# Designing a minibinder against a Streptomyces tetratricopeptide repeat protein

The target was a tetratricopeptide repeat protein from Streptomyces goshikiensis, or possibly one domain of it.

Target sequence: MGLVTRWFVTWLWAAALLEGVLTDRLRVLGPEHPHTLATRLDVARWLTNAGEYGRATAELYALLPEQIDALGADHPSVEATRAALSRASTQNSAAPTPTDD

Starting minibinder, 86 residues: DDEAEEKLFELFEKFMELAKENDPKNYKELKKYLKQIDKIIEENFGGPDYEPYYGEDTSSKHQLIYFMYNIFDQVIESFELKIEEQ

Modelled complex:
Amino acid sequence: MGLVTRWFVTWLWAAALLEGVLTDRLRVLGPEHPHTLATRLDVARWLTNAGEYGRATAELYALLPEQIDALGADHPSVEATRAALSRASTQNSAAPTPTDD
Amino acid sequence: DDEAEEKLFELFEKFMELAKENDPKNYKELKKYLKQIDKIIEENFGGPDYEPYYGEDTSSKHQLIYFMYNIFDQVIESFELKIEEQ
Repeated sequence: MGLVTRWFVTWLWAAALLEGVLTDRLRVLGPEHPHTLATRLDVARWLTNAGEYGRATAELYALLPEQIDALGADHPSVEATRAALSRASTQNSAAPTPTDD
Repeated sequence: DDEAEEKLFELFEKFMELAKENDPKNYKELKKYLKQIDKIIEENFGGPDYEPYYGEDTSSKHQLIYFMYNIFDQVIESFELKIEEQ
């Protein structure tokens, strides 16, 4: 167990707020609305910032085809999601040790 | 810097506590908190919309600050949706 700090408590509250935003947007705007999809992207960004790189990558892989289907492949949100996926994937696959010299 | 950071976290906590009530009547007060947060960020970090959200040069503290502002901005928009439902 890690220590709970002021930073981690703040971070956990932010996640709860973001989940609430997603719930509201799903209810009011629907799952295909650009703002709903944008919130899902930010959930994945939160996961990346929290060090949950595998989860973030999985969420972004799931989000990308839904964005393409709803918004079109040329929509700016698709490029933003590809960028987020690249960042999360890079962190997920970063080599922990160099080879021997 | 220590004083600005302390005020910033105090405002974060106040915003989050009020937002958890999930009451559209709090919309104006939430916006007031966000304006105060924005002013502190602008005075100390150059602006809340800046790309360091993914930046390689920022400390975890700076990434947290920008990430929190982005979340709070989305909370405000969610309240606007609830107000429009009325």

The site was largely helical. It combined a hydrophobic stretch, including target W7, W11, A14 and L17, with polar residues such as R6, D24, R25, T39 and D42. The starting binder met it with helix 1, helix 3 and the loop preceding helix 3.

All structures and binding changes here were computed, and none was checked by experiment. Edits always refer to the binder, and each design was built on the running best and compared with it.

## 1. S78F

Predicted binding was far weaker with S78F. The serine on helix 3 had rested against target V21 and hydrogen-bonded to D24. Phenylalanine cannot make that bond and may have been too bulky, but the model could not place this binder reliably, so its contacts were unknown. The starting design remained the running best.

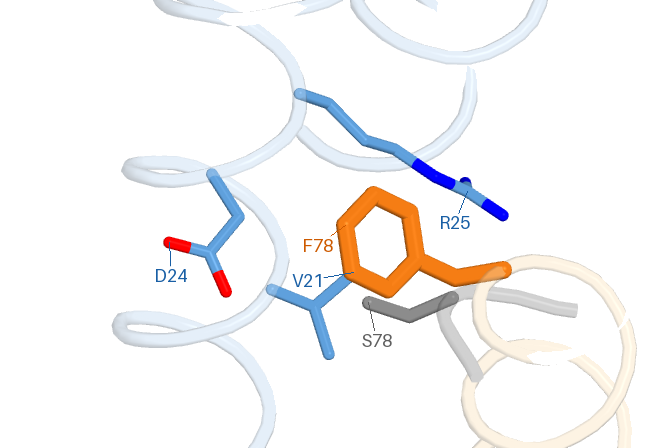
S78F beside target V21, D24 and R25, with the old side chain in gray, the new one in orange and target residues in blue. Each close-up shows one of several predicted models, with close polar atoms joined by dashes; the text follows the consensus of the predictions, so the two can differ.

## 2. K61F

K61F left predicted affinity about the same and was not kept. Lysine and phenylalanine both lay against target W7 from helix 3, while binder Y54 lost its contact with target R45. The lysine's hydrocarbon stem may already have supplied what a ring could offer.

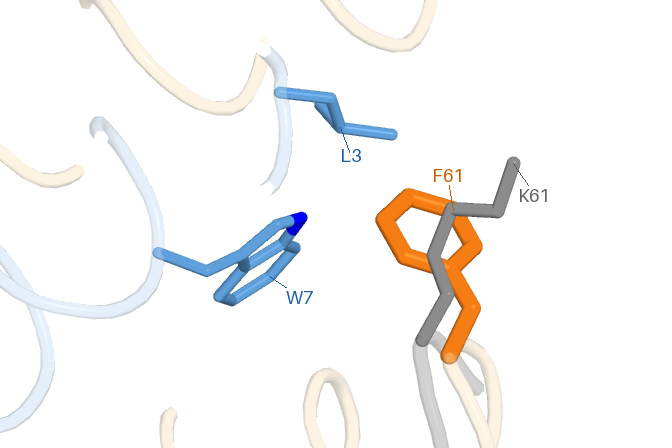
K61F with target L3 and W7, the old binder laid onto the new pose.

## 3. M68L/E77L

M68L/E77L, both on helix 3, came out behind in the prediction and was dropped. Binder M68 had reached target T10 and A14, whereas the shorter, branched leucine reached only T10. Binder E77 had formed a salt bridge with target R25, which L77 merely grazed. Either loss could have been responsible.

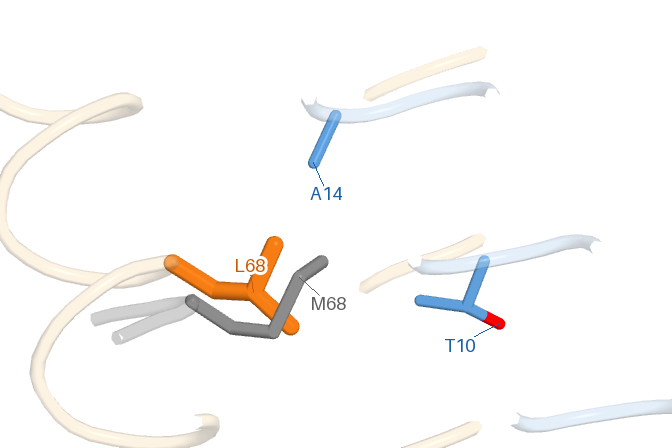
M68L with target T10 and A14.

## 4. E6W/K20Y

With E6W/K20Y on helix 1, predicted binding was essentially unchanged. Binder position 6 traded a salt bridge with target R6 for packing against L3 and R6. Position 20 stayed marginal, the lysine skimming target W13 and L17 and the tyrosine only L17. The added aromatic surface brought no net benefit, and neither edit was kept.

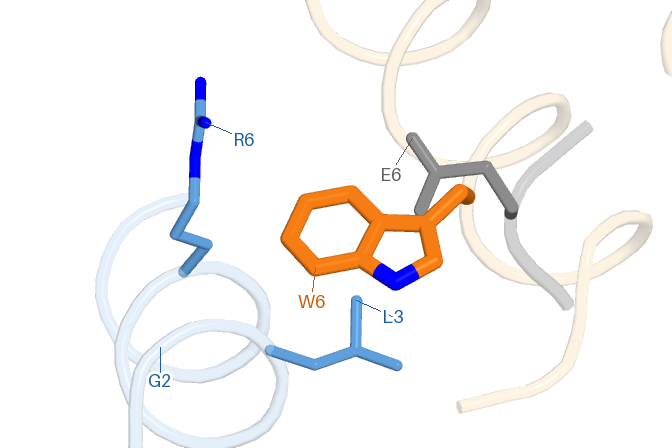
E6W with target G2, L3 and R6.

## 5. F9Y

Predicted affinity was higher with F9Y, which became the running best. Both rings sat against target R6 and W7 from helix 1, so the local contacts did not explain the gain. Elsewhere, binder L8 met target W7, binder T58 met target F8, and the backbone of binder G55 hydrogen-bonded to target N49. Binder E13 and Y54 lost contacts with target R6 and R45, respectively. The hydroxyl may have subtly changed how the binder settled.

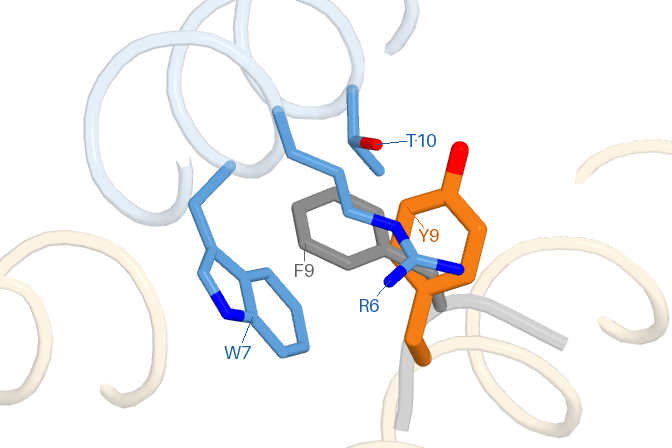
F9Y with target R6, W7 and T10.

## 6. M16V/E56P

M16V/E56P came out level in the prediction and was not carried forward. On helix 1, methionine had spanned target T10, W13, A14 and L17, while valine reached only W13. In the loop, proline gave up the glutamate's salt bridge to target R45 and backbone hydrogen bond to R87. The contacts did not explain why these losses cost so little.

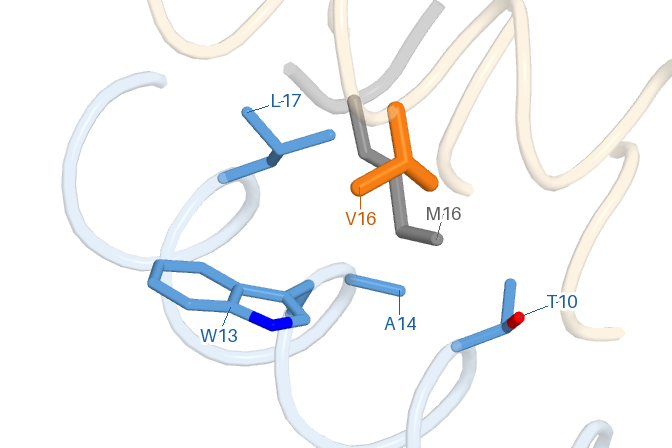
M16V with target T10, W13, A14 and L17.

## 7. E5W/Q74E

By the model, E5W/Q74E was far less likely to bind, and it was discarded. On helix 3, Q74 had hydrogen-bonded to target R25, T39 and D42. Glutamate kept the T39 bond and formed a salt bridge with R25, but put a negative charge beside D42. On helix 1, W5 still touched target W7 but lacked the hydrogen bond that E5 had made. The pose also shifted. Charge repulsion was a plausible cause, though the edits were not separated.

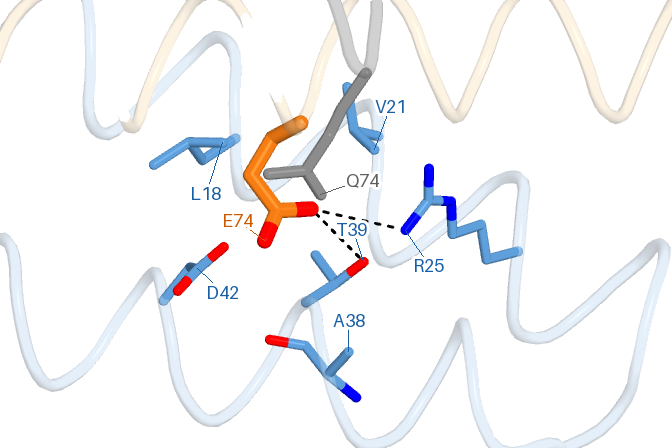
Q74E with target L18, V21, R25, A38, T39 and D42.

## 8. E6Q

E6Q made no appreciable difference to predicted affinity and was not kept. The salt bridge from helix 1 to target R6 became a hydrogen bond, suggesting that this binder position did not need a charge.

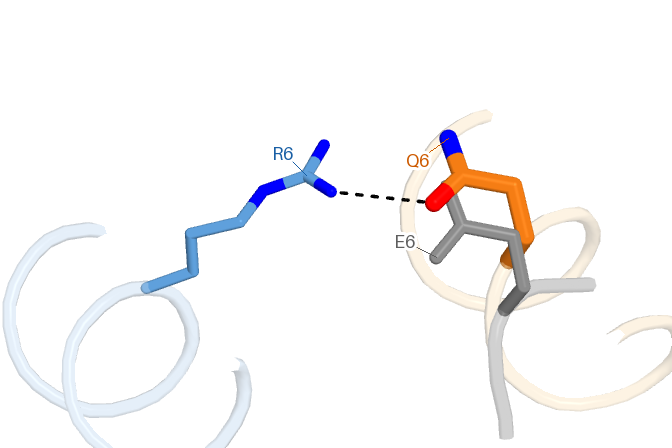
E6Q with target R6.

## 9. N70D/Q74H

N70D/Q74H fell far behind in the prediction and was dropped. Both helix 3 amides had hydrogen-bonded to target D42, and the glutamine also to R25 and T39. No dependable pose emerged for the new design. Aspartate might have repelled D42, and histidine might have lacked the glutamine's reach and flexibility.

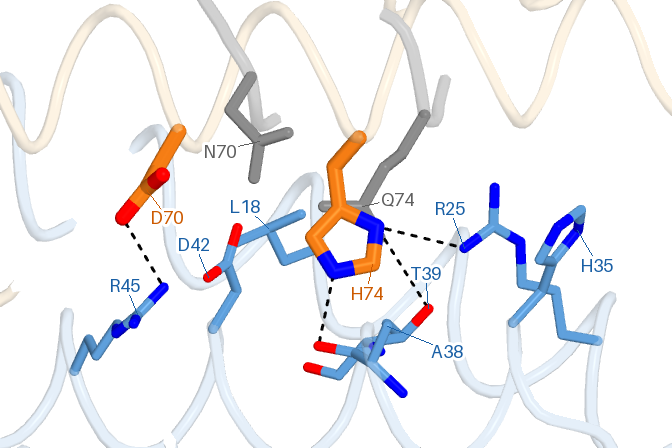
Q74H and N70D with target L18, R25, H35, A38, T39, D42 and R45.

## 10. K14E/L81E

Predicted binding was stronger with K14E/L81E, and both edits entered the running best. On helix 3, leucine had leaned on target V28 and L29. Glutamate retained the L29 contact and added a salt bridge to R25 and a hydrogen bond to H35. Binder E5 also gained a salt bridge to target R6. Position 14, on helix 1, made no lasting contact in either form, so L81E seemed the likelier contributor, although this pair could not establish that.

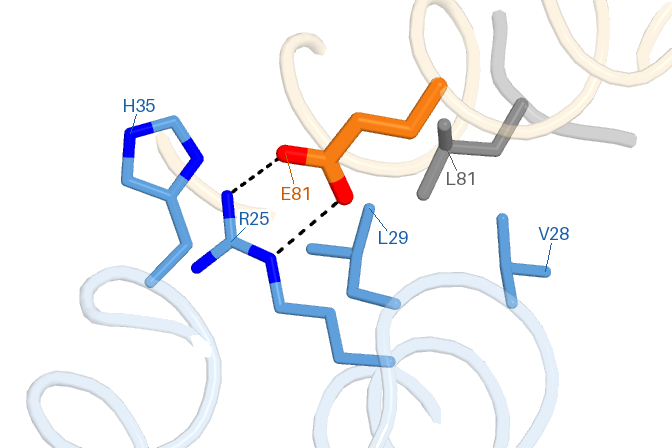
L81E with target R25, V28, L29 and H35.

## 11. Y54F

Y54F lowered predicted affinity and was rejected. The loop's ring still lay against target R45, but the backbone hydrogen bond with target R87 disappeared, as did the one between binder G55 and target N49. The hydroxyl may have helped indirectly, by holding the loop in position.

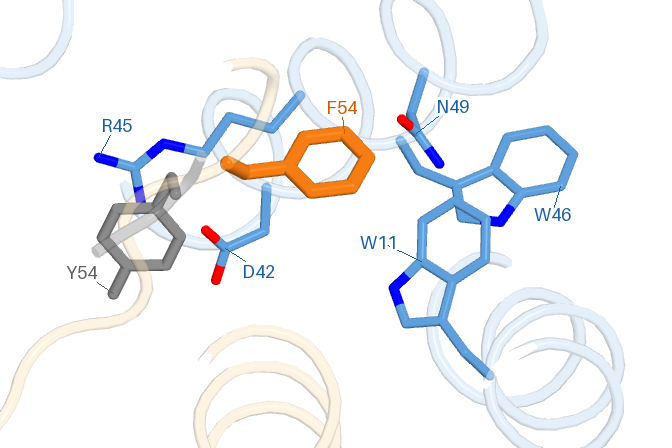
Y54F with target W11, D42, R45, W46 and N49.

## 12. Q74N

Q74N weakened predicted binding, so glutamine stayed. It had hydrogen-bonded to target R25, T39 and D42, while asparagine held only R25. With the same amide on a chain one carbon shorter, asparagine probably could not reach across this polar cluster.

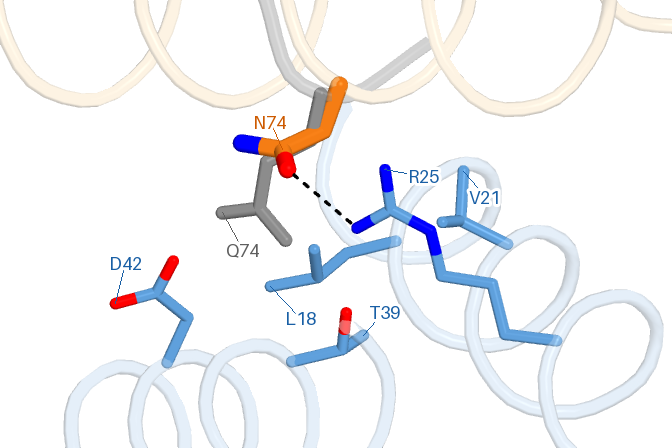
Q74N with target L18, V21, R25, T39 and D42.

## 13. Y9R/V75M

Predicted affinity was much lower for Y9R/V75M, and neither edit was kept. Arginine still touched target R6 and W7 but brought a positive charge close to R6, and binder E5 and L8 lost their packing against target W7. On helix 3, methionine met target L17 and V21 just as valine had. Repulsion was the more visible explanation, though crowding by methionine could not be excluded.

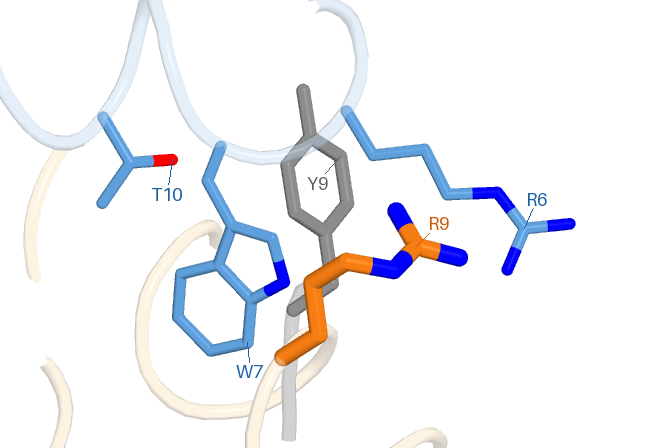
Y9R with target R6, W7 and T10.

## 14. E10D

E10D came out behind in the prediction and was set aside. The glutamate on helix 1 had no persistent target contact, whereas aspartate formed a salt bridge with target R6. Binder Y9 gained hydrogen bonds too, but binder E5 lost its bridge to target R6 and its packing against W7, and binder G55 lost its bond to target N49. The new contacts may have displaced more useful ones.

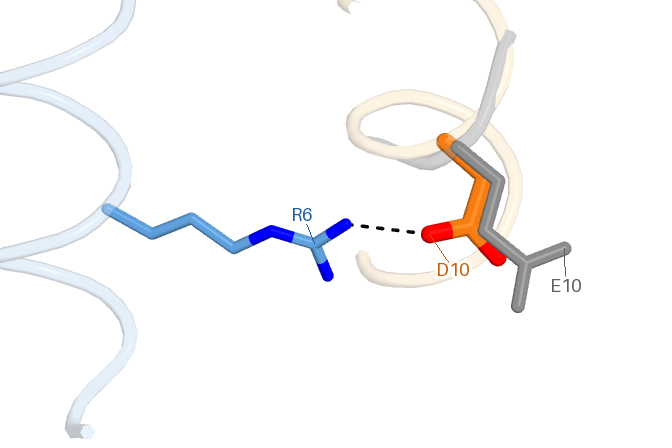
E10D with target R6.

## 15. I71L/Q74F

I71L/Q74F made predicted binding far weaker and was discarded. On helix 3, leucine preserved the isoleucine's contacts with target A14 and L18. Phenylalanine lay over target A38, T39 and D42 with none of the glutamine's hydrogen bonds, and binder E5 lost contacts with target R6 and W7. Covering polar groups without bonding to them was probably costly, although I71L may have contributed.

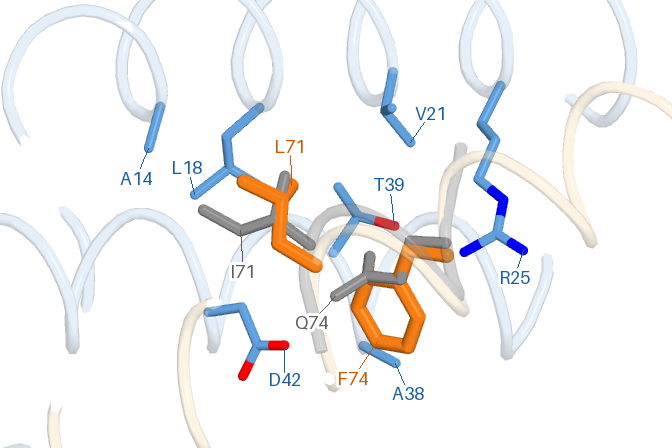
Q74F and I71L with target A14, L18, V21, R25, A38, T39 and D42.

## 16. T58N

The model rated T58N less likely to bind, so threonine stayed. From the loop it had nestled against target F8, W11 and N49, whereas asparagine made no sustained contact. Neighbouring binder G55 and E56 also lost contacts. Threonine's branched shape and methyl group probably suited this aromatic patch better than an amide did.

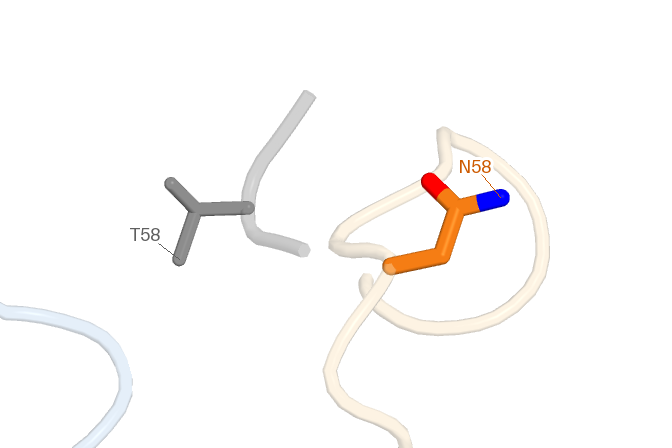
T58N, the old binder laid onto the new pose, with no target residue close enough to be drawn.

## 17. Y9F

The reversion Y9F lowered predicted affinity, and tyrosine was retained. Phenylalanine kept the contacts with target R6 and W7 and added T10. However, binder E5 and L8 no longer packed against target W7, and binder E13 replaced E5 in a salt bridge to target R6. This agreed with design 5 and again suggested that the hydroxyl influenced the seating of helix 1.

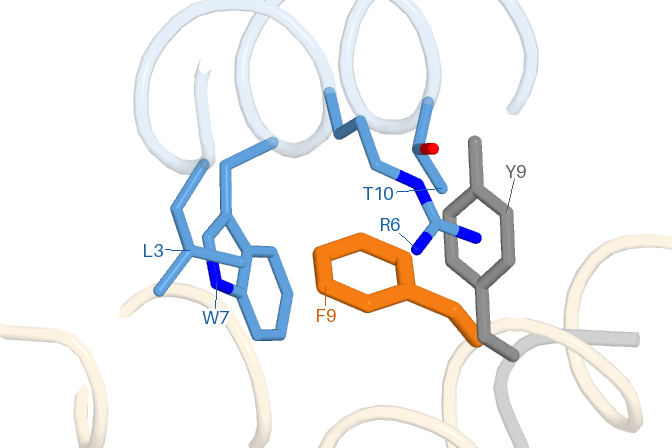
Y9F with target L3, R6, W7 and T10.

## 18. E56F

E56F came out ahead in the prediction and became the running best. The loop glutamate had formed a salt bridge with target R87, while phenylalanine settled against W11 and N49 instead. Binder Y54, G55 and T58 each gave up some contact. Burying a ring against tryptophan apparently outweighed those losses, which also fitted the lack of gain in the design with proline here.

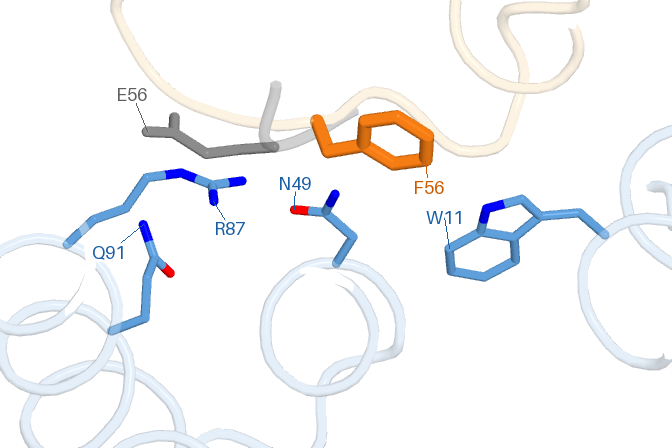
E56F with target W11, N49, R87 and Q91.

## 19. E81L

Predicted binding was weaker after the reversion E81L, which was not kept. Leucine rested on target V28 and L29 but could not form the salt bridge to R25 or the hydrogen bond to H35. Because binder E14 stayed in place, this comparison isolated position 81 and supported a benefit from its glutamate.

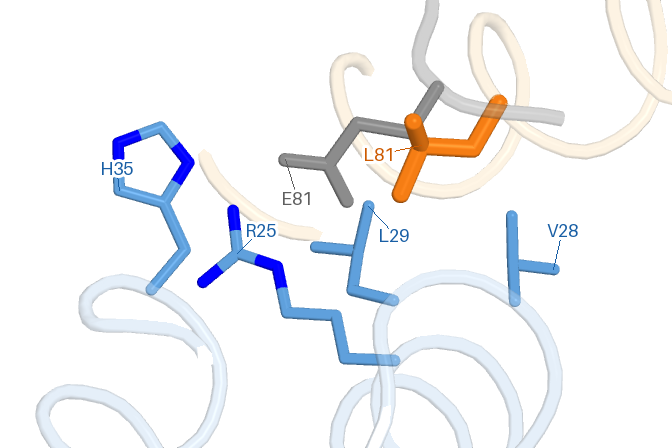
E81L with target R25, V28, L29 and H35.

## The final design

The best design overall was design 18, carrying F9Y/K14E/E56F/L81E. Its predicted binding was far stronger than that of the start, and its interface was modelled with confidence.

Final sequence: DDEAEEKLYELFEEFMELAKENDPKNYKELKKYLKQIDKIIEENFGGPDYEPYYGFDTSSKHQLIYFMYNIFDQVIESFEEKIEEQ

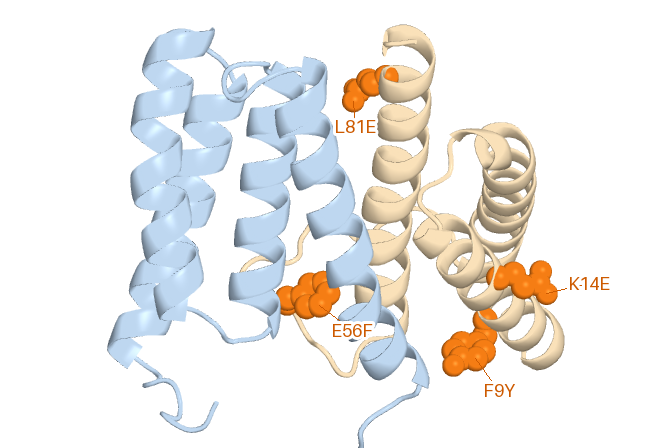
The whole final complex, with the target in pale blue, the binder in pale orange and the side chains that differ from the start as orange spheres.

## What this target wants from a binder

On helix 3, the predictions favored well-matched polar groups. Binder position 74 did best as glutamine, long enough to hydrogen-bond with target T39 and D42, and position 81 as glutamate, facing target R25 and H35. Alongside these, binder L64, F67, M68, I71, F72 and V75 covered the hydrophobic stretch, though none was tested alone.

On helix 1, the predictions favored tyrosine at position 9, against target R6 and W7, and glutamate over aspartate at position 10. In the binder's loop, they favored tyrosine at 54, phenylalanine at 56 against target W11, and threonine at 58 against target F8. Binder positions 6 and 61 tolerated the edits tried.

The predictions argued against a bulky ring at binder position 78 and a shorter amide at 74. With less certainty, because the edits came in pairs, they also argued against acidic or nonpolar groups facing target D42, a positive charge beside target R6, and leucines in place of binder M68 and E77.